# Side-chain substitutions in a nanobody against Protein C10

The target is Protein C10 from Panpulmonata: MAYGKPHLTLHECKGALRDILDTFNLPENVAKLDEARLAAGNDMLKSMQNIFPTATQMQIQVIERYGFLADGEGLVQFTKVVRSYEDQDPDVRLLNSQLRSILLPPVTVTHPNVNQNGGS

The starting nanobody, numbered sequentially along its chain: QVQLQESGGGLVQAGGSLRLSCAASGSTFGSLLTGWYRQAPGKQRELLASIIITGGTRYADSVKDRFTISRDNAKNTVYLQINSLKPEDTAVYYCNSLYIKGGFVLESYWGQGTQVTVSS

Backbone model:
């Protein structure tokens, strides 16, 4: 059992990120993620609070296959490895960006500070 | 800054029970994932149980029939009920909680630990 940071090559890191994305796209998981987004309605913060716990369950299953502990410590170690490669490799940056777009849905905001009377 | 404080440890006779608490301060959000761990002198730290913010739980096989993890989101507190205690359960018990920080950064935090001592 590894006591320090787990060993991932760059190719394994990309593989793990692709596996996470594939896992999010399984029909069962798409339904769970969509339910989490809908439950929050238009509240962006509440949407993130619903999506991240759901996504954490899915990510833990994947990273365990790559030798990380299936817990919060393992997920933190995994994200540190990803960030180390993200600084070095554009493909990791792209894959991580795709992951972020699933976790944080796009926000279309016209006027978040709308005055009720037009700017009194 | 999130801070975790364990409590509820102490000296107990074999066959007895304790309820450990992991109280969080310094965050407006509940933890995504909290785990309870223990470490006896000269041994590796082991994961005993974990709970996600939406209530799903996991247990180590060695304790699954004796330990129960639960959470009170209103109090930002995670509990570990530890029953039918044996001298082998003597250890320092730790909690670790996973949080989201700005920009998709996940971080985990450890408490200081609480000693559980089980007498024969």
């Amino acid at each position: 059992m590894a006591y320090g940071k787990p060993h991932l090559t760059l190719h394994e890191c990309k593989g793990a990120l692709r596996d996470i994305l594939d896992t999010f796209n399984l029909p069962e998981n798409v339904a769970k993620l969509d339910e989490a987004r809908l439950a929050a309605g238009n509240d962006m913060l509440k949407s993130m609070q619903n999506i991240f716990p759901t996504a954490t369950q899915m990510q833990i299953q994947v990273i365990e296959r790559y030798g990380f502990l299936a817990d919060g410590e393992g997920l933190v170690q995994f994200t540190k490895v990803v960030r180390s490669y993200e600084d070095q490799d554009p493909d990791v940056r792209l894959l991580n960006s795709q992951l972020r777009s699933i976790l944080l849905p796009p926000v279309t905001v016209t006027h978040p500070n709308v005055n009720q009377n037009g700017g009194s | 800054q999130v801070q975790l404080q364990e409590s509820g440890g102490g000296l107990v006779q074999a066959g007895g029970s304790l309820r450990l608490s992991c109280a969080a301060s310094g965050s407006t959000f509940g933890s995504l994932l909290t785990g309870w761990y223990r470490q006896a002198p000269g041994k590796q730290r082991e994961l005993l149980a974990s709970i996600i913010i939406t209530g799903g739980t996991r247990y180590a096989d060695s304790v699954k029939d004796r330990f129960t993890i639960s959470r009170d989101n209103a109090k930002n507190t995670v509990y570990l009920q530890i029953n039918s205690l044996k001298p082998e359960d003597t250890a320092v018990y730790y909690c670790n909680s996973l949080y989201i920080k700005g920009g998709f950064v996940l971080e985990s935090y450890w408490g200081q630990g609480t000693q559980v001592t089980v007498s024969s």

All structures and binding outcomes here are computed predictions, not measurements.

## Step 1: I53->F/T54->Q

Both substitutions fall in the binder's CDR2, where I53 rests against target P53 and T54 only grazes it. In the I53->F/T54->Q variant, predicted recognition of the target is poorer, and the starting design stays.

The variant has no reliable placement on the target. An aromatic ring may crowd the proline, or glutamine may be too polar here, but the two effects cannot be separated.

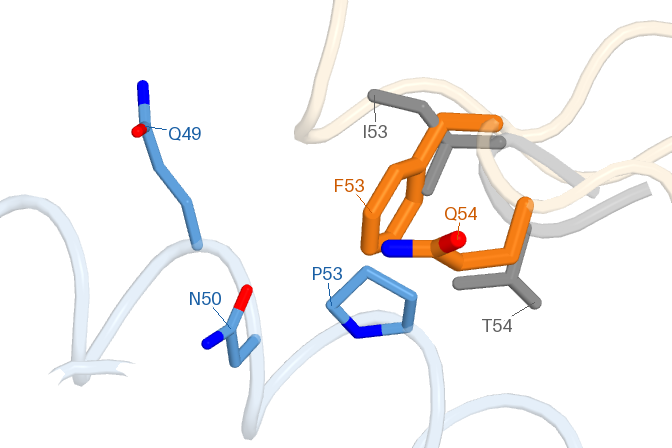
I53->F/T54->Q on the earlier pose near target Q49, N50 and P53, with old side chains gray, new ones orange and target residues blue. These views use one predicted model apiece and draw its polar contacts as dashes; the text goes by what most predictions agree on, which may be fewer bonds.

## Step 2: L32->W/L98->Y

Binder L32, in CDR1, lies against target F52 and P53, while L98, in CDR3, covers target G72. Against the best design so far, L32->W/L98->Y is predicted to lose heavily on binding, and it is dropped.

No trustworthy complex emerges. Both leucines already meet the target, so either larger ring could plausibly push the partners apart.

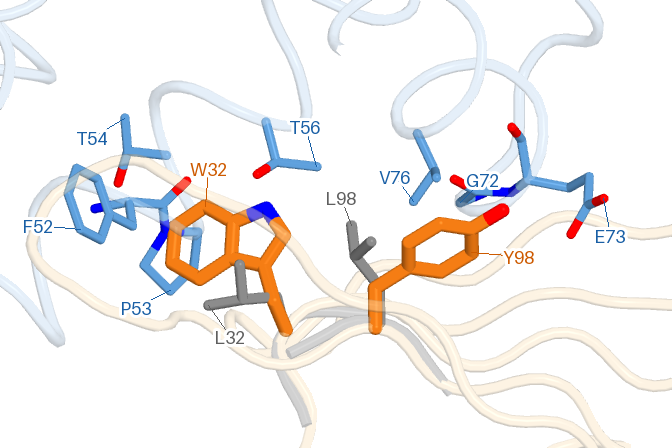
L32->W/L98->Y on the earlier pose, with target F52, P53 and G72.

## Step 3: L33->T

L33, in the binder's CDR1, lightly brushes target I60, D71 and G72. After L33->T, the binder is predicted to bind much more loosely, so leucine stays.

The binding position becomes uncertain, a larger effect than such light contacts explain. The shorter, more polar threonine may leave a gap or alter the loop's shape.

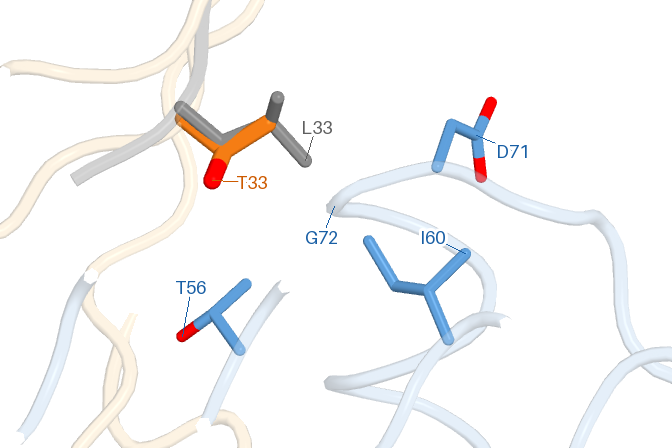
L33->T on the earlier pose, with target T56, I60, D71 and G72.

## Step 4: L98->W

This step changes only the CDR3 leucine that covers target G72. Evaluated for its predicted effect on binding, L98->W is strongly unfavorable and is set aside.

The variant finds no dependable fit. Glycine has no side chain, so the leucine sits close to the backbone of a target helix, probably with too little room for tryptophan.

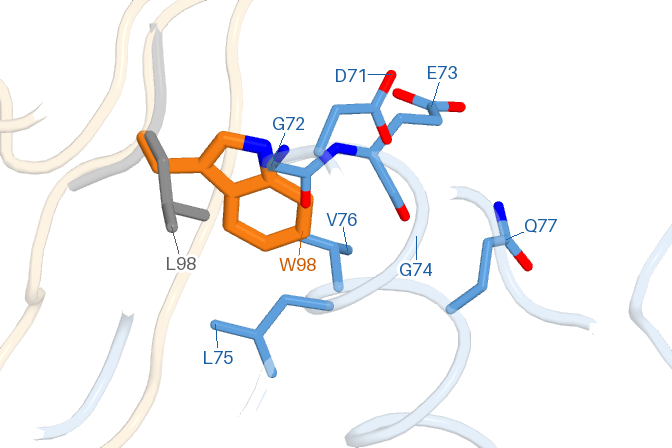
L98->W on the earlier pose, beside target residues D71 through Q77.

## Step 5: F29->L/L98->R

Binder F29, in CDR1, leans on target L45 and Q49, and L98 again starts over target G72. With F29->L/L98->R, predicted binding deteriorates sharply versus the best design so far, and neither substitution is kept.

The complex is poorly defined. Arginine, like tyrosine and tryptophan, is larger than leucine, which fits the idea of limited space at position 98. Losing the F29 ring may also contribute.

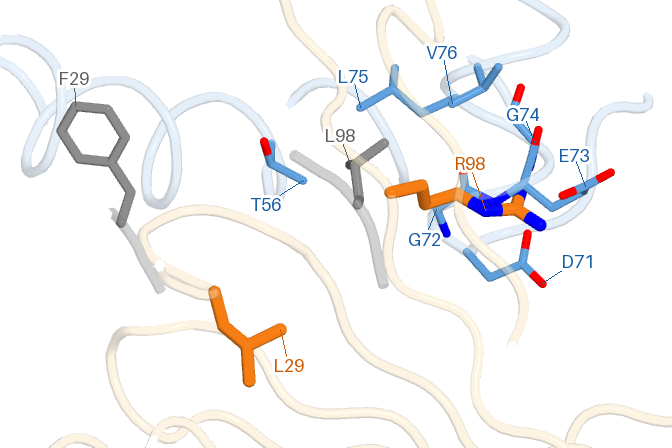
F29->L/L98->R on the earlier pose, with target D71, G72, E73 and L75.

## Step 6: T54->I

The binder's T54 sits in CDR2, just within reach of target P53. In the T54->I variant, predicted recognition of the target is better, and this becomes the best design so far.

I54 packs against the target's P53 and T54. Elsewhere, binder R58 gains a salt bridge to target E64, and framework W110 meets target E73. Isoleucine keeps threonine's branched shape while adding nonpolar surface, which probably suits the proline ring.

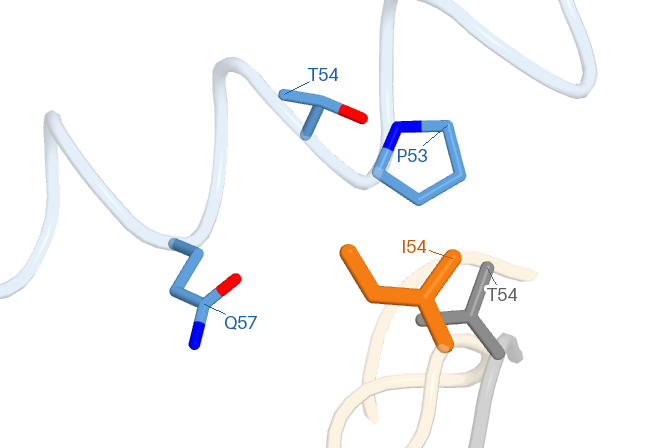
T54->I beside target P53, T54 and Q57.

## Step 7: S108->A

S108, in the binder's CDR3, forms a hydrogen bond with target E73. Against the best design so far, S108->A is expected to lose on binding by a wide margin, so serine stays.

The variant cannot be placed with confidence. Alanine is serine without the hydroxyl, suggesting that this small polar group matters beside the glutamate.

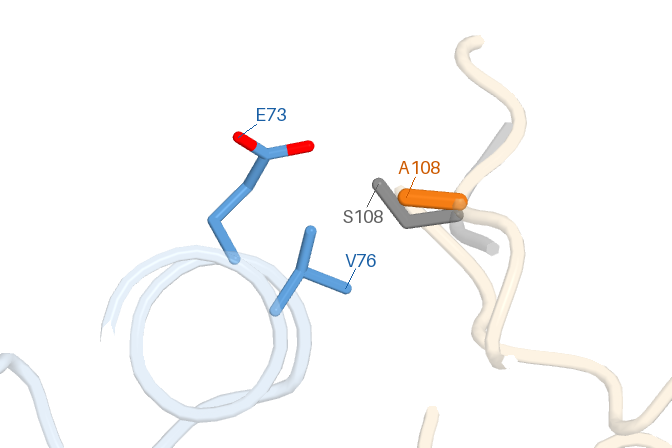
S108->A on the earlier pose, with target E73 and V76.

## Step 8: R58->I

Binder R58, in CDR2, forms a salt bridge with target E64. After R58->I, the binder is expected to bind more loosely, and the substitution is discarded.

I58 lies against target Q57 and Q61, and the binder shifts. Its L33 and I100 reach target T56, and its V105 reaches target L75. However, binder L32 leaves target F52, and target D71 loses both its packing with L33 and its hydrogen bond to framework Y37. The new contacts apparently do not repay these losses and that of the salt bridge.

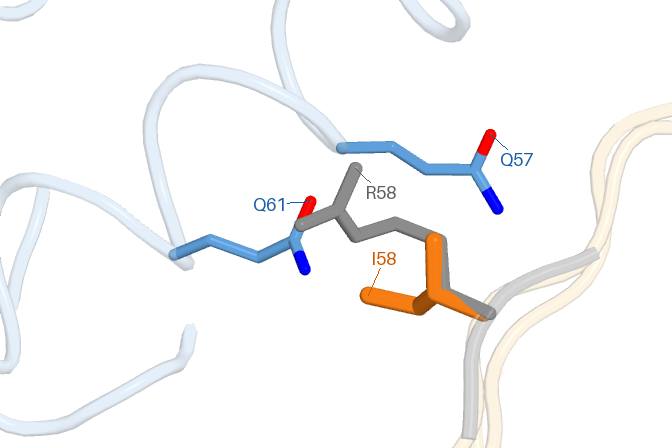
R58->I near target Q57 and Q61, with the earlier binder laid onto the new pose.

## Step 9: L32->F

Here the CDR1 leucine against target F52 and P53 is changed alone. The predicted effect of L32->F on binding is strongly unfavorable, and leucine is retained.

No convincing binding arrangement results. Phenylalanine is hydrophobic too, so size or shape is the likely problem, consistent with the tryptophan variant in step 2.

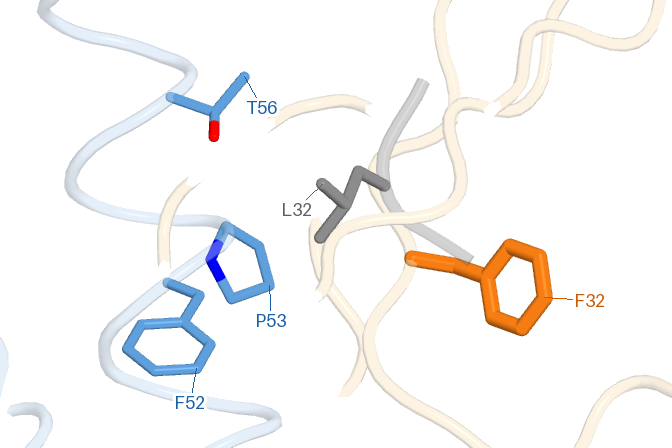
L32->F beside target F52, P53 and T56.

## Step 10: F29->I/F104->I

Binder F29 contacts target L45 and Q49, while F104, in CDR3, nestles among target M48, F52 and L104. With F29->I/F104->I, predicted binding falls far below that of the best design so far, and both rings stay.

The binder's placement becomes unreliable. Isoleucine may underfill the hydrophobic patch that F104 covers, although the change at position 29 could also be responsible.

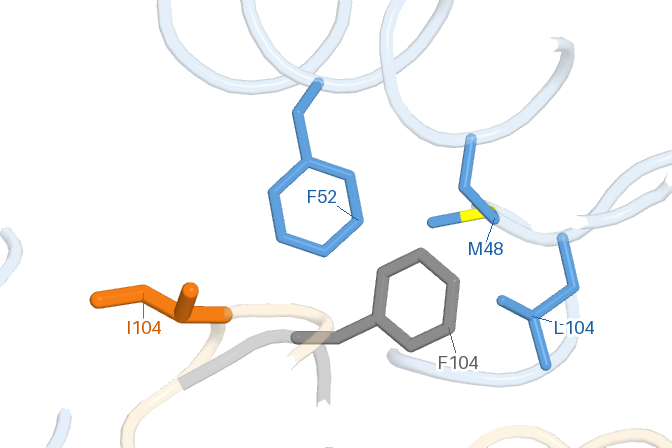
F104->I among target M48, F52 and L104.

## Step 11: L33->I/L106->V

Binder L33 now rests on target D71, and L106, in CDR3, meets target L75. In the L33->I/L106->V variant, predicted recognition of the target is much poorer, so the pair is dropped.

There is no well-defined complex to inspect. Both new side chains branch next to the backbone, as threonine did at position 33, and may lack leucine's reach. Neither can be blamed alone.

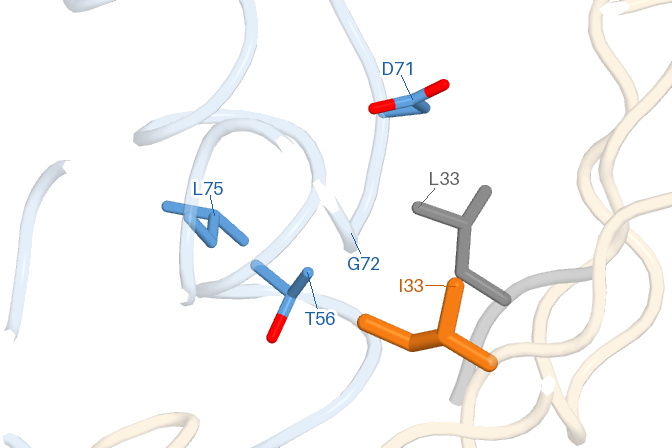
L33->I beside target T56, D71, G72 and L75.

## Step 12: G30->I/I53->S

G30, in the binder's CDR1, has no consistent contact with the target, while I53 in CDR2 sits on target P53. Against the best design so far, G30->I/I53->S is predicted to win on binding, and both substitutions carry forward.

I30 makes no lasting contact at this stage, and S53 only skims target Q49 and P53. Binder F29 leaves target L45 and Q49, and binder L47 leaves target D71. These contacts do not explain the gain. Replacing glycine might stiffen CDR1, or serine might relieve crowding.

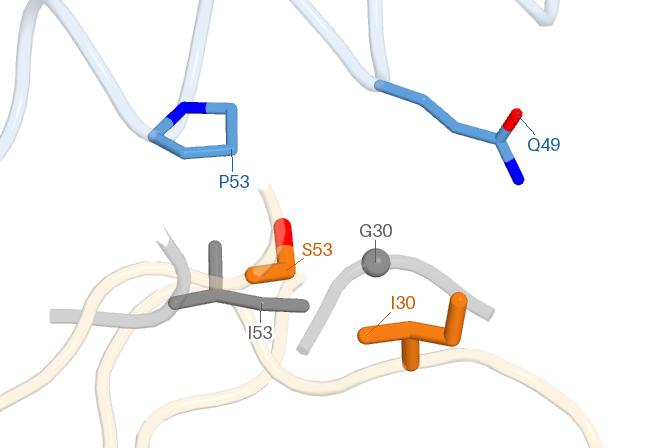
G30->I/I53->S near target Q49 and P53.

## Step 13: S31->L/I100->L

Binder S31, in CDR1, does not regularly touch the target, whereas I100, in CDR3, presses on target F52. After S31->L/I100->L, the binder is predicted to bind tighter, and this variant becomes the best design so far.

L31 just reaches target P53, L100 keeps the F52 contact, and binder I54 renews its packing on P53. A closer nonpolar fit around this helix is a plausible reason, though neither substitution is tested alone.

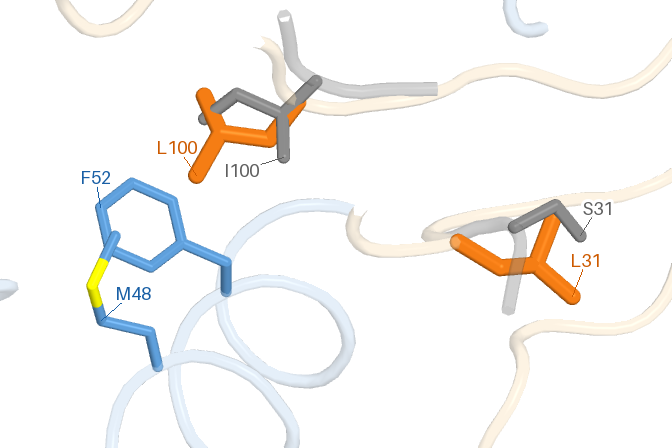
S31->L/I100->L near target M48 and F52.

## Step 14: S108->D

In the current design, the CDR3 residue S108 only brushes target E73 and V76. Evaluated for its predicted effect on binding, S108->D is strongly unfavorable and is not kept.

The variant has no clear binding position. Aspartate probably repels the nearby glutamate, but neutral alanine also fared badly. Together they suggest a need for serine's hydroxyl, even where its hydrogen bond is not consistently seen.

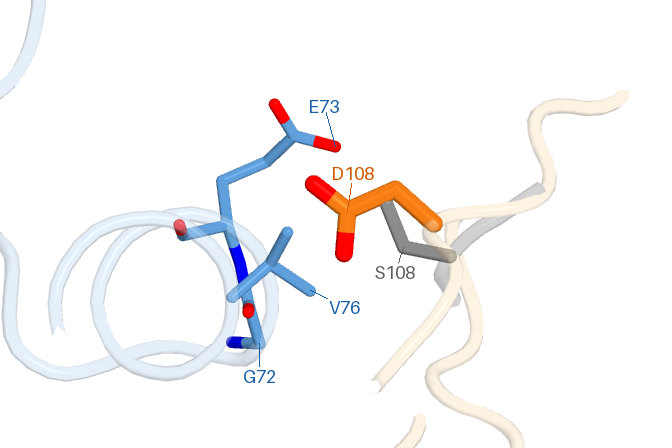
S108->D on the earlier pose, with target G72, E73 and V76.

## Step 15: G56->S

G56, in the binder's CDR2, makes a glancing contact with target Q57. With G56->S, predicted binding holds about steady versus the best design so far, and glycine stays.

S56 forms a hydrogen bond to Q57, but binder R58 loses its salt bridge with target E64. One polar interaction seems to be traded for another.

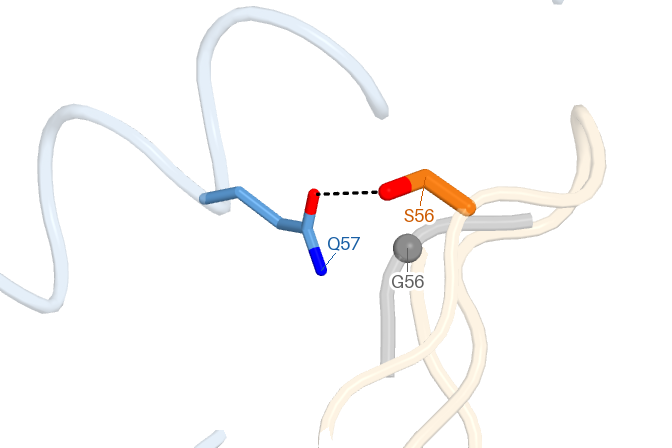
G56->S beside target Q57.

## Step 16: V105->D

Binder V105, in CDR3, makes only faint contact with target R83. In the V105->D variant, predicted recognition of the target is better, and the substitution carries forward.

D105 forms a salt bridge with R83, and the neighboring F104 gains packing against target R100 and L103. The charge pair probably helps seat the loop. Unlike the aspartate in step 14, this one faces a positive charge.

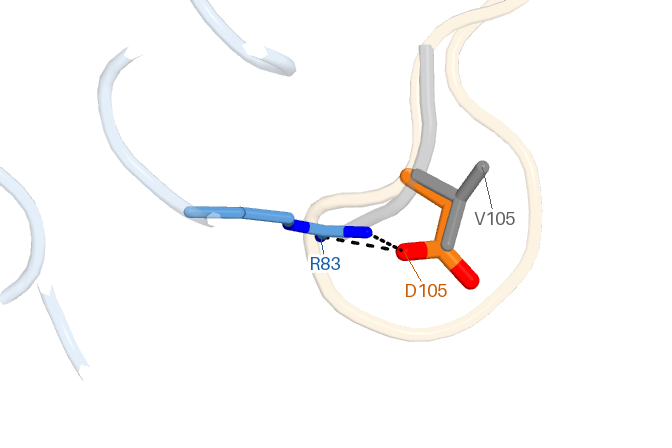
V105->D beside target R83.

## Step 17: I30->K/L106->I

By now, binder I30 in CDR1 lies against target L45, M48 and Q49, and L106 in CDR3 still meets target L75. Against the best design so far, I30->K/L106->I is expected to lose on binding, and it is set aside.

K30 keeps L45 and Q49 but misses M48, while I106 touches target V76 as well as L75. Binder L33 comes off target D71, and I54 comes off target P53. A charge may suit the largely nonpolar patch poorly, or the branching at 106 may unsettle the fit.

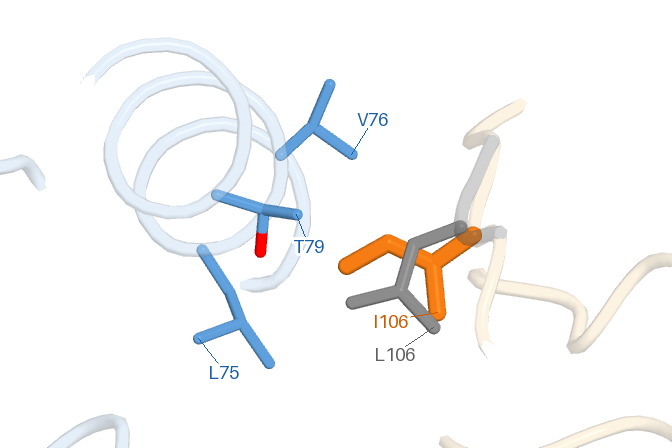
L106->I beside target L75, V76 and T79.

## The resulting design and the target's preferences

The best design overall comes from step 16 and carries G30->I/S31->L/I53->S/T54->I/I100->L/V105->D. It is predicted to bind far better than the starting nanobody, with a confidently modelled interface.

Its sequence is: QVQLQESGGGLVQAGGSLRLSCAASGSTFILLLTGWYRQAPGKQRELLASIISIGGTRYADSVKDRFTISRDNAKNTVYLQINSLKPEDTAVYYCNSLYLKGGFDLESYWGQGTQVTVSS

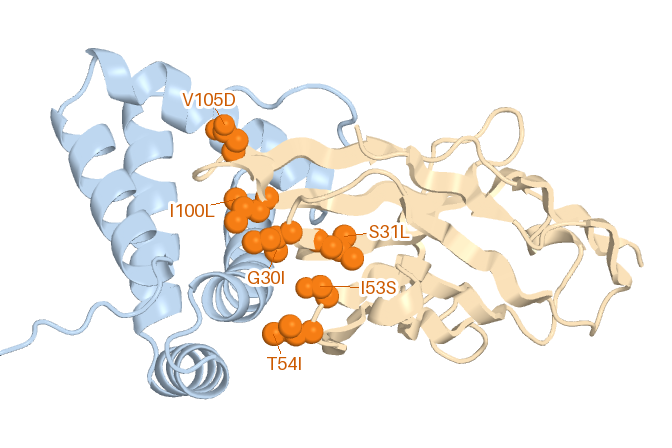
The whole final complex, with the target pale blue, the binder pale orange and side chains that differ from the start as orange spheres.

The predictions favor nonpolar side chains along the target's helical surface from L45 to Q57. Binder I30 covers L45, M48 and Q49, binder L32 and L100 meet F52, and binder L32, I52 and I54 surround P53. The ring of binder F104 spans target F52, R100, L103 and L104.

Around target D71 to L75, the predictions favor keeping the binder's leucines: L33 against D71, L98 over G72 and L106 against L75. The evidence for L106 comes only from paired substitutions.

Polar groups are favored where the target offers a partner. Binder D105 pairs with target R83, and framework Y37 and W110 form hydrogen bonds to target D71 and E73. Serine is preferred at binder position 108 and arginine at 58, although the latter's salt bridge is not a steady feature of the final model.

The predictions argue against aromatic rings at binder positions 32 and 98, threonine at 33, and alanine or aspartate at 108. A new contact is worth having mainly when the rest of the interface stays in place.